# Fitting a minibinder to a Blastococcus GGDEF protein

This site poses a problem of mixed chemistry. Aliphatic side chains lie among glutamines, charged groups and exposed loop backbone, so a binder has to cover greasy patches without stranding the polar atoms beside them. The target was a GGDEF domain-containing protein from Blastococcus sp. BMG 8361, and the binder had 88 residues. Nothing here was measured: all structures and effects are predictions.

Target sequence: MRNTVLRDDRGRPYAVGCVGIDVTDDRRREAQLHLQAQTDLLTGIANRGALFDELRARLADGDGCALLFCDLDQFKIVNDRYGHAVGDALLAETARRMAELGGPGDLVARFGGDEFVILSQGRSQHELAALADRVDEAVRRPWTGPRGPLSVGVSIGIAVASPGDDADELIGRADRAMYGAKSHPHRHGGPPRRADHAGD

Starting binder: SNYFPLPPKMPRTKEQREAFLGQADEIVRVFREEFEGDEEQQEKLDRVEELRDRMAAAVEEKNRGKAGQLFFHIMALLILLIIALLRR

Backbone model:
């Protein structure tokens, strides 16, 4: 194989040499799943697998780390009202904004659906709280979509690694803290709406 | 072998990041020819080149977080380009 595209006797692509993808329909689907082992294709950030790999590495090194577990408020309503294409664009924009906030020791990942995680290293409790505030502000900033400005809130839970934590334990604590924030929010959330249509 | 393996995982050392940038450059060169006349895929290739330059700058600045985020963004675009090539 002398280039990155492998061709059959008729000149048709059947594999990409750099990743060894078989062009049959079944093999094409399997190759896509293999290539997506670390990357979320919708948002262009780390996926859940990449997050766990990095988290386990940091916990094994004992370097201290923390998580911000983030969940978009009422994201299902965005999909129901505006359709999945708009919801997908909002996820991509949210990921872009969170990635811009990341510092040298941070990894921003999509955990699933409308859930995001920032894995942080080297931040004090005050710095983690400040990061959470910046995430809240960035996500809440209106997004100019096809139907005008759209704003969504975010619920955020923070967990700091303790000696002996494994990855699942730390994720679980951050997730529970995030869920507590949804049940007892600091701010009054509502359905996503256009900025110019405030309730009477 | 004469193919360019994409790394399955985020690069962690400067040497690994620079190797990835070289691999991305070579894939872009190949895909420019393969997608000649395909405006949509050429736009993706333009974006990859932009992100790759930003990643090279982040590597020089020793900004590991930004370099990692740009790696995932570049990988997402490269994977979509590979999928598009194989569906032809």
């Amino acid at each position: 194989m002398r280039n990155t595209v492998l061709r059959d006797d008729r000149g048709r692509p059947y594999a990409v040499g750099c990743v060894g993808i078989d062009v049959t329909d079944d093999r094409r689907r399997e190759a896509q799943l293999h290539l997506q082992a670390q990357t979320d294709l919708l948002t262009g950030i780390a996926n859940r697998g990449a997050l766990f790999d990095e988290l386990r590495a940091r916990l094994a090194d004992g370097d201290g780390c923390a998580l911000l577990f983030c969940d978009l408020d009422q994201f299902k309503i965005v999909n129901d009202r505006y359709g999945h294409a708009v919801g997908d664009a909002l996820l991509a924009e949210t990921a872009r904004r969170m990635a811009e906030l990341g510092g040298p020791g941070d990894l921003v990942a999509r955990f699933g659906g409308d859930e995001f995680v920032i894995l942080s290293q080297g931040r004090s409790q005050h710095e983690l709280a400040a990061l959470a505030d910046r995430v809240d502000e960035a996500v809440r900033r209106p997004w100019t979509g096809p139907r005008g400005p759209l704003s969504v809130g975010v619920s955020i839970g923070i967990a700091v690694a303790s000696p002996g934590d494994d990855a699942d334990e730390l994720i679980g604590r951050a997730d529970r803290a995030m869920y507590g924030a949804k049940s007892h929010p600091h701010r009054h959330g509502g359905p996503p709406r256009r900025a110019d249509h405030a309730g009477d | 072998s004469n193919y360019f393996p994409l790394p399955p995982k985020m690069p962690r050392t400067k040497e690994q990041r620079e190797a990835f940038l070289g691999q991305a450059d070579e894939i872009v060169r190949v895909f420019r020819e393969e997608f000649e006349g395909d405006e949509e895929q050429q736009e993706k290739l333009d974006r990859v080149e932009e992100l790759r330059d930003r990643m090279a700058a982040a590597v020089e600045e020793k900004n590991r977080g930004k370099a990692g985020q740009l790696f995932f963004h570049i990988m997402a675009l490269l994977i979509l380009l590979i999928i598009a090539l194989l569906r032809r």

The binder initially laid helix 3 across the target, with further contacts from helix 1 and its N-terminal loop. Each round mutated the best design so far and was judged against it.

## Helix 3 and its neighbours

In round 1, introducing R87L greatly decreased the predicted affinity. Neither arginine nor leucine made a steady contact from this position at the C-terminal end of helix 3. The binder shifted, and its L86 picked up the target's R28, but the contacts do not explain the loss.

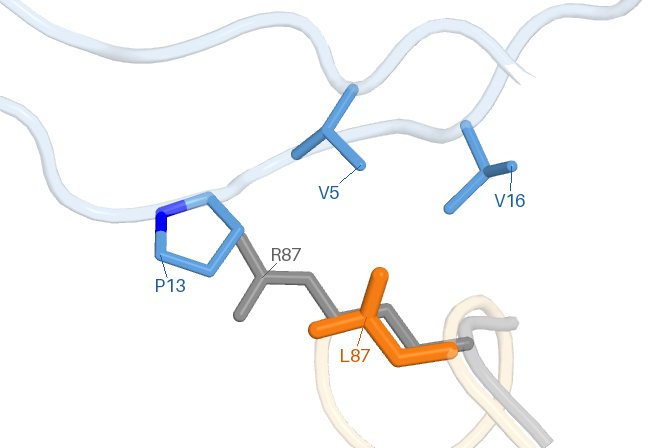
R87L near target V5, P13 and V16, with the old binder laid onto the new pose, the old side chain gray, the new one orange and target residues blue. Only one of the repeated predictions is pictured each time, with dashes for its possible hydrogen bonds; the text counts only contacts that most of the models share.

In round 2, R64W with I82V, both in helix 3, sharply reduced modelled binding. Tryptophan only grazed the target's P104, as arginine had. The shorter valine gave up isoleucine's light contact with target V19, I21 and L35, and the pose moved. Thinner hydrophobic coverage may have mattered, but the mutations cannot be separated.

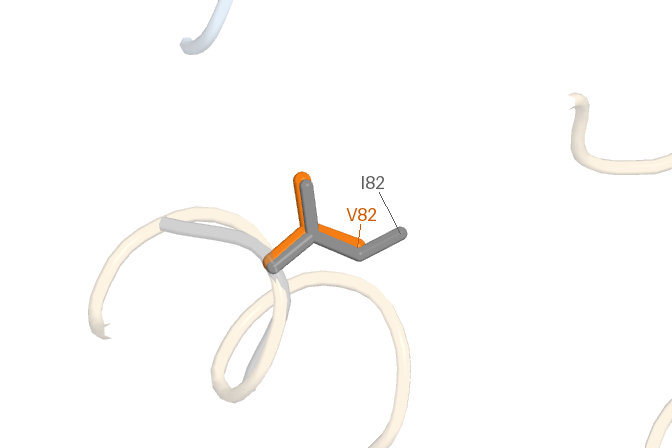
I82V, with the old binder laid onto the new pose and no target residue close enough to draw.

Predicted binding after G65S and I82K, in round 3, was far worse than that of the starting design. The binder's G65 had made a backbone hydrogen bond with target P104; serine instead bonded to the backbone of G103 and D106 and lay against P104 and D106. Lysine brought a charge to a formerly greasy contact and only brushed target L33. As the pose shifted, binder L86 also lost target V23. Either mutation could have been responsible.

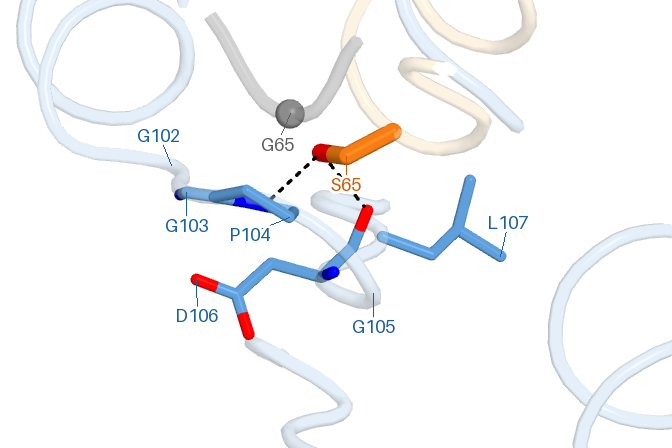
G65S beside the target stretch from G102 to L107.

Relative to the starting design, N63D with L86K in round 4 greatly weakened the modelled association. In the loop before helix 3, asparagine had skimmed target G103 and P104, and aspartate skimmed only P104. Binder L86 had rested on target V16, I21 and V23, whereas lysine lay on Y14 and V23 in a shifted pose. Either new charge might have been poorly accommodated.

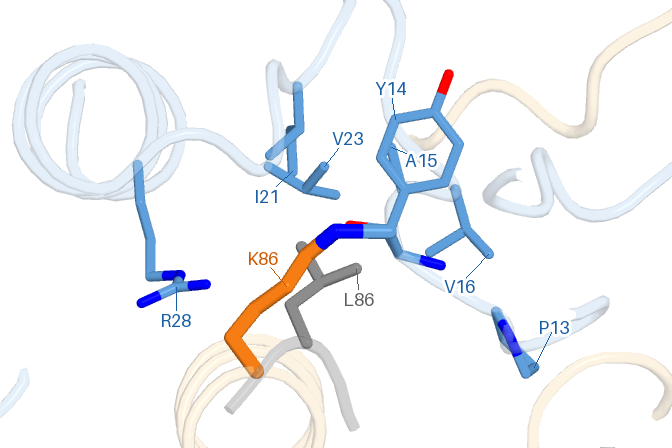
L86K among target Y14, V16, I21, V23 and R28.

Round 5 paired V30E with Q69M and produced much looser predicted binding. V30, in binder helix 1, had packed against target T4, and Q69, in helix 3, against target A99 and V108. The variant could not be placed with confidence, so its contacts offer no explanation.

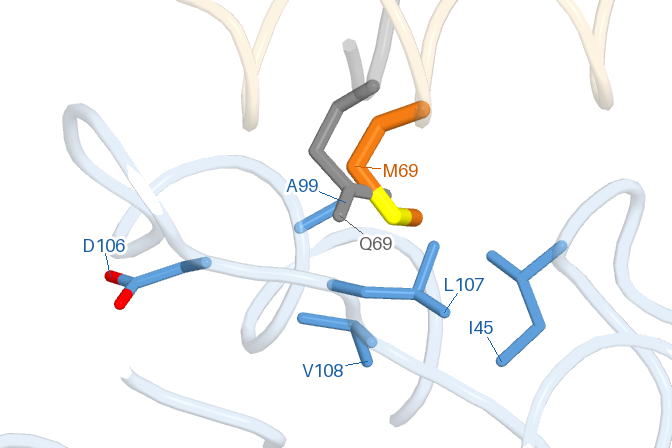
Q69M near target I45, A99 and V108.

## Positions 72 and 86 of helix 3

Introducing F72I and L86N in round 6 greatly decreased the expected affinity, and again no reliable pose emerged. The binder's F72 had sat among target Q38, T39, I45, A46, A50 and L107, while its L86 covered the V16, I21 and V23 patch. Both hydrophobic contacts had been altered at once, so this round alone could not assign the loss.

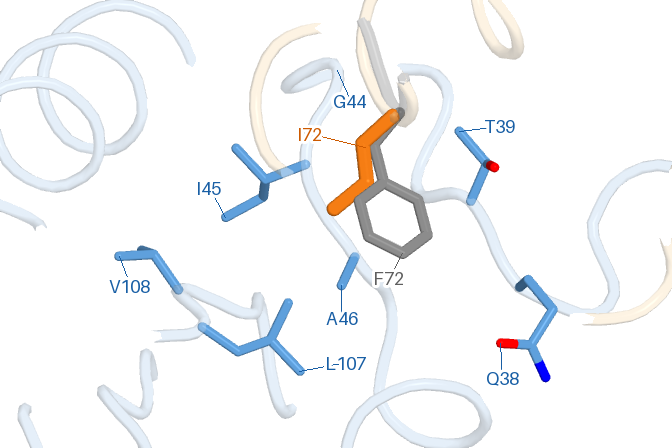
F72I near target Q38, T39, I45, A46 and L107, with the variant laid onto the earlier design's pose.

In round 7, L86N alone boosted predicted binding and was carried forward. The pose shifted, and position 86 left the hydrophobic patch: asparagine hydrogen-bonded to the target's helical R28 and Q32 and packed against R28. Binder M75 also gained target L35. A short, neutral amide can both donate and accept hydrogen bonds, and it plausibly suited this polar surface in a way that round 4's lysine would not. The result also pointed to F72I as the damaging mutation in round 6.

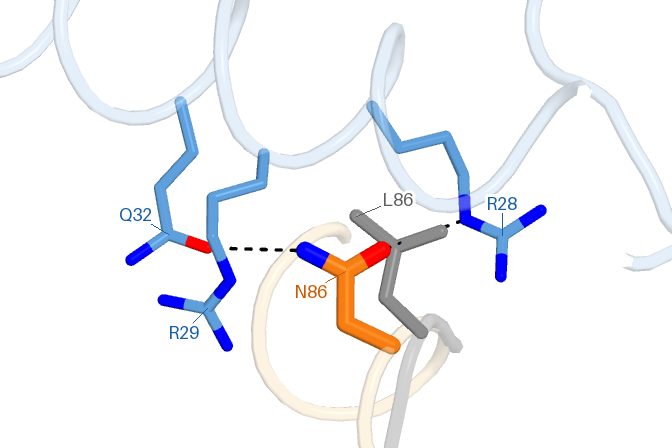
L86N beside target R28, R29 and Q32, with the old binder laid onto the new pose.

Modelled binding after F72Y, in round 8, was far worse than that of the best design so far. Tyrosine touched the same target residues as phenylalanine, so the contacts alone do not account for this. My inference is that the added hydroxyl was crowded, or was buried without a hydrogen-bonding partner.

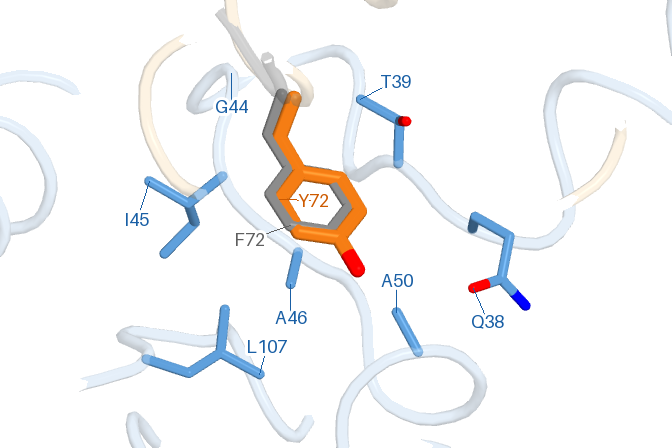
F72Y among target Q38, T39, I45, A46, A50 and L107.

## The N-terminal loop and the middle of helix 3

Relative to the L86N design, P8S with M10L in round 9 greatly weakened the predicted association. In the binder's N-terminal loop, P8 had lightly touched target L35 and Q38, and M10 target E54 and L107. Serine packed against target H34 and hydrogen-bonded to it, while leucine found no steady partner. The binder moved, and both its I83 and its N86 hydrogen bond came away from target Q32. That distant loss may have outweighed the new bond.

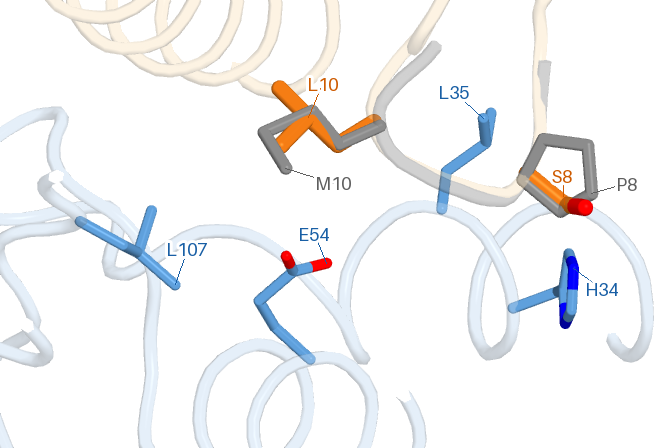
P8S and M10L near target H34, L35, E54 and L107.

F72P in round 10, compared with the best design so far, produced much looser computed binding and no trustworthy pose. Proline cannot fill the space that the phenyl ring occupied against target I45, A46 and L107. It also lacks the backbone NH that a helix needs, so it may have distorted helix 3.

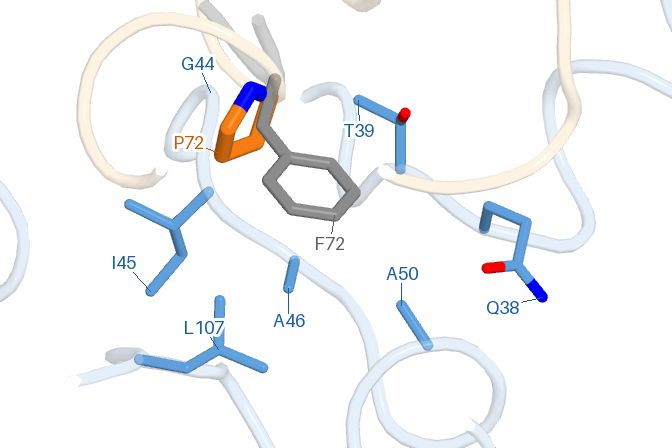
F72P near target T39, I45, A46 and L107, with the variant laid onto the earlier design's pose.

Introducing E34A and I79M in round 11 greatly decreased the predicted affinity. Binder E34, in helix 1, had no steady contact at this stage, nor did alanine. Methionine in helix 3 kept isoleucine's partners, target L35, Q36 and L41. The pose nevertheless shifted, and binder I83 and N86 lost their hold on target Q32, as in round 9. The flexible methionine may have seated the helix differently, though E34A cannot be excluded.

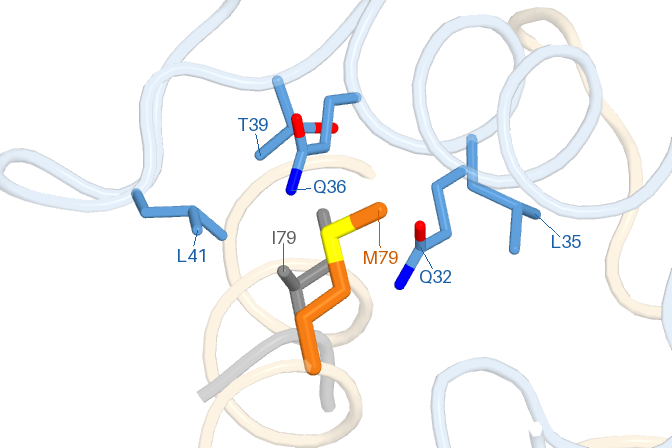
I79M near target Q32, L35, Q36 and L41.

In round 12, P5I with F72N sharply reduced expected binding and left the pose uncertain. P5, in the binder's N-terminal loop, had rested on target L6. Asparagine put a small polar group in place of the phenyl ring, which I suspect was the larger problem given the other substitutions at 72, although P5I was never tested alone.

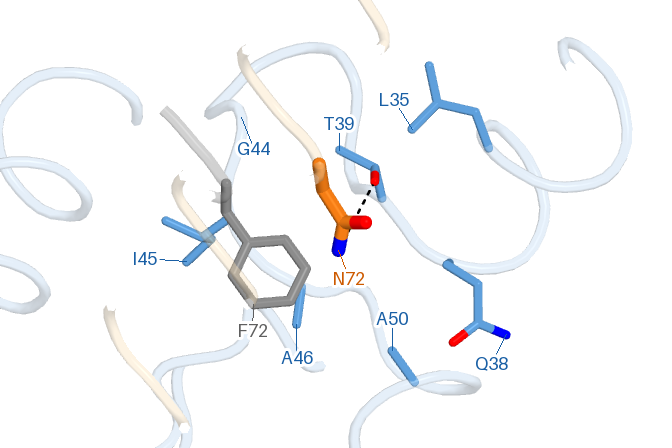
F72N near target Q38, T39, I45, A46 and A50.

Predicted binding after F31L and Q69F, in round 13, was far worse than that of the best design so far. Position 31, in binder helix 1, made no steady target contact with either side chain. At 69, phenylalanine kept target A99 but traded V108 for I45. The pose shifted, and binder N86 lost its hydrogen bond to target Q32. The ring may have been too bulky, or F31L may have disturbed the binder's own packing.

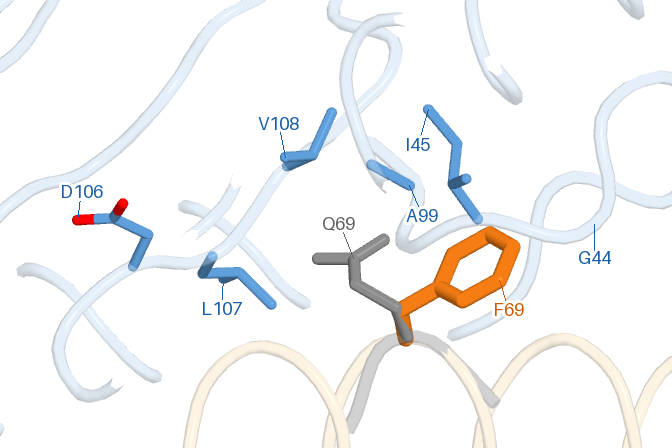
Q69F near target I45, A99 and V108.

## The target loops around P104 and G44

Relative to the best design so far, P7S with R64P in round 14 strengthened the predicted association, and both were carried forward. Serine gave up the slight contact that the binder's loop residue P7 had with target L35. At the start of helix 3, arginine had only brushed target P104, G105 and Q121, whereas proline packed against P104. In the shifted pose, binder P8 settled onto target L35, and binder K9 lost its salt bridge with target D53. Proline is well tolerated in a helix's first turn and may have offered a compact, rigid contact that round 2's tryptophan did not, but the credit belongs to the pair.

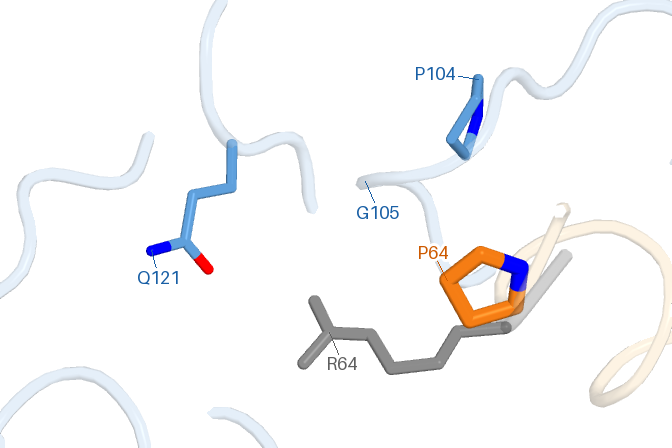
R64P beside target P104, G105 and Q121.

F72Q in round 15, compared with this new best design, produced much looser modelled binding, with no dependable pose. Glutamine is flexible and polar, and probably could not replace a flat hydrocarbon face against target I45, A46 and L107.

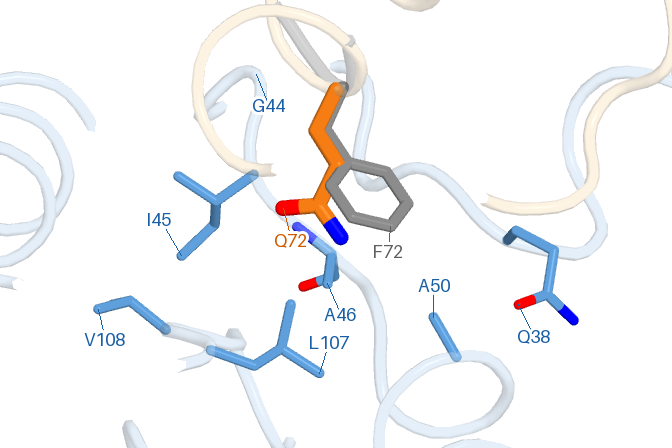
F72Q near target Q38, I45, A46 and L107, with the variant laid onto the earlier design's pose.

Introducing A76V in round 16 decreased the predicted affinity, though less severely than the other losses. Alanine, in helix 3, had packed against target L41, and valine touched G44 as well. As the pose shifted, binder K9 and M10 reached target Q38, and binder R12 reached target A57. However, binder H73 lost its backbone hydrogen bond with target G44, which suggests that the branched side chain pushed the helix off this loop.

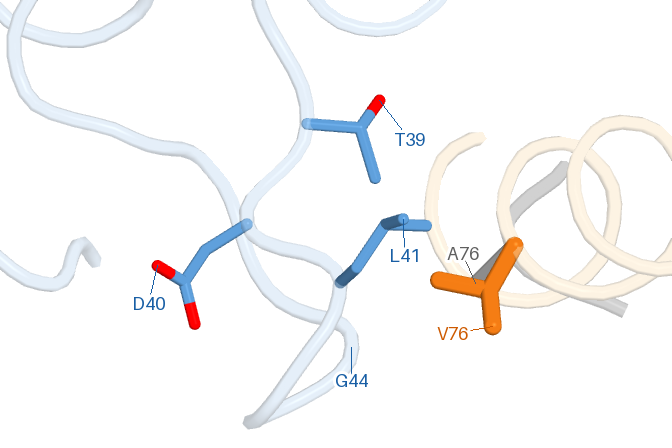
A76V beside target T39, D40, L41 and G44.

## What this target wants

The best design overall came from round 14 and carried P7S, R64P and L86N. It was predicted to bind far better than the start, with a confidently modelled interface.

Final binder: SNYFPLSPKMPRTKEQREAFLGQADEIVRVFREEFEGDEEQQEKLDRVEELRDRMAAAVEEKNPGKAGQLFFHIMALLILLIIALNRR

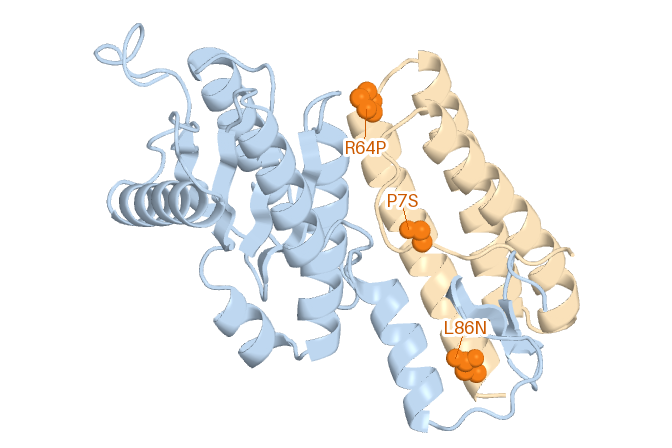
The final complex, with the target pale blue, the binder pale orange and the side chains that differ from the start as orange spheres.

The predictions favor a binder built around helix 3, with phenylalanine at 72 against target Q38, T39, I45, A46, A50 and L107. Every replacement there fared badly, even tyrosine. They also favor a small alanine at 76 over target L41, leaving room for the backbone bond from binder H73 to target G44.

The best model kept binder G65 bonded to target P104, Q69 on target A99 and V108, I79 on target L35, Q36 and L41, and I83 on target Q32. Mutations at 65, 69 and 79 came only in pairs and 83 was never varied, so these preferences are less certain. Salt bridges from binder R12 to target E54 and from binder E34 to target R7 flanked this core, and binder L6 and P8 covered target L35.

At the ends of helix 3, the predictions favor proline at 64, tested only alongside serine at 7, and a small neutral amide at 86, although the asparagine's hydrogen bonds were not among the final model's steady contacts. They argue against leucine at 87, extra bulk at 76, and new peripheral contacts that come at the cost of the hold on target G44 or Q32.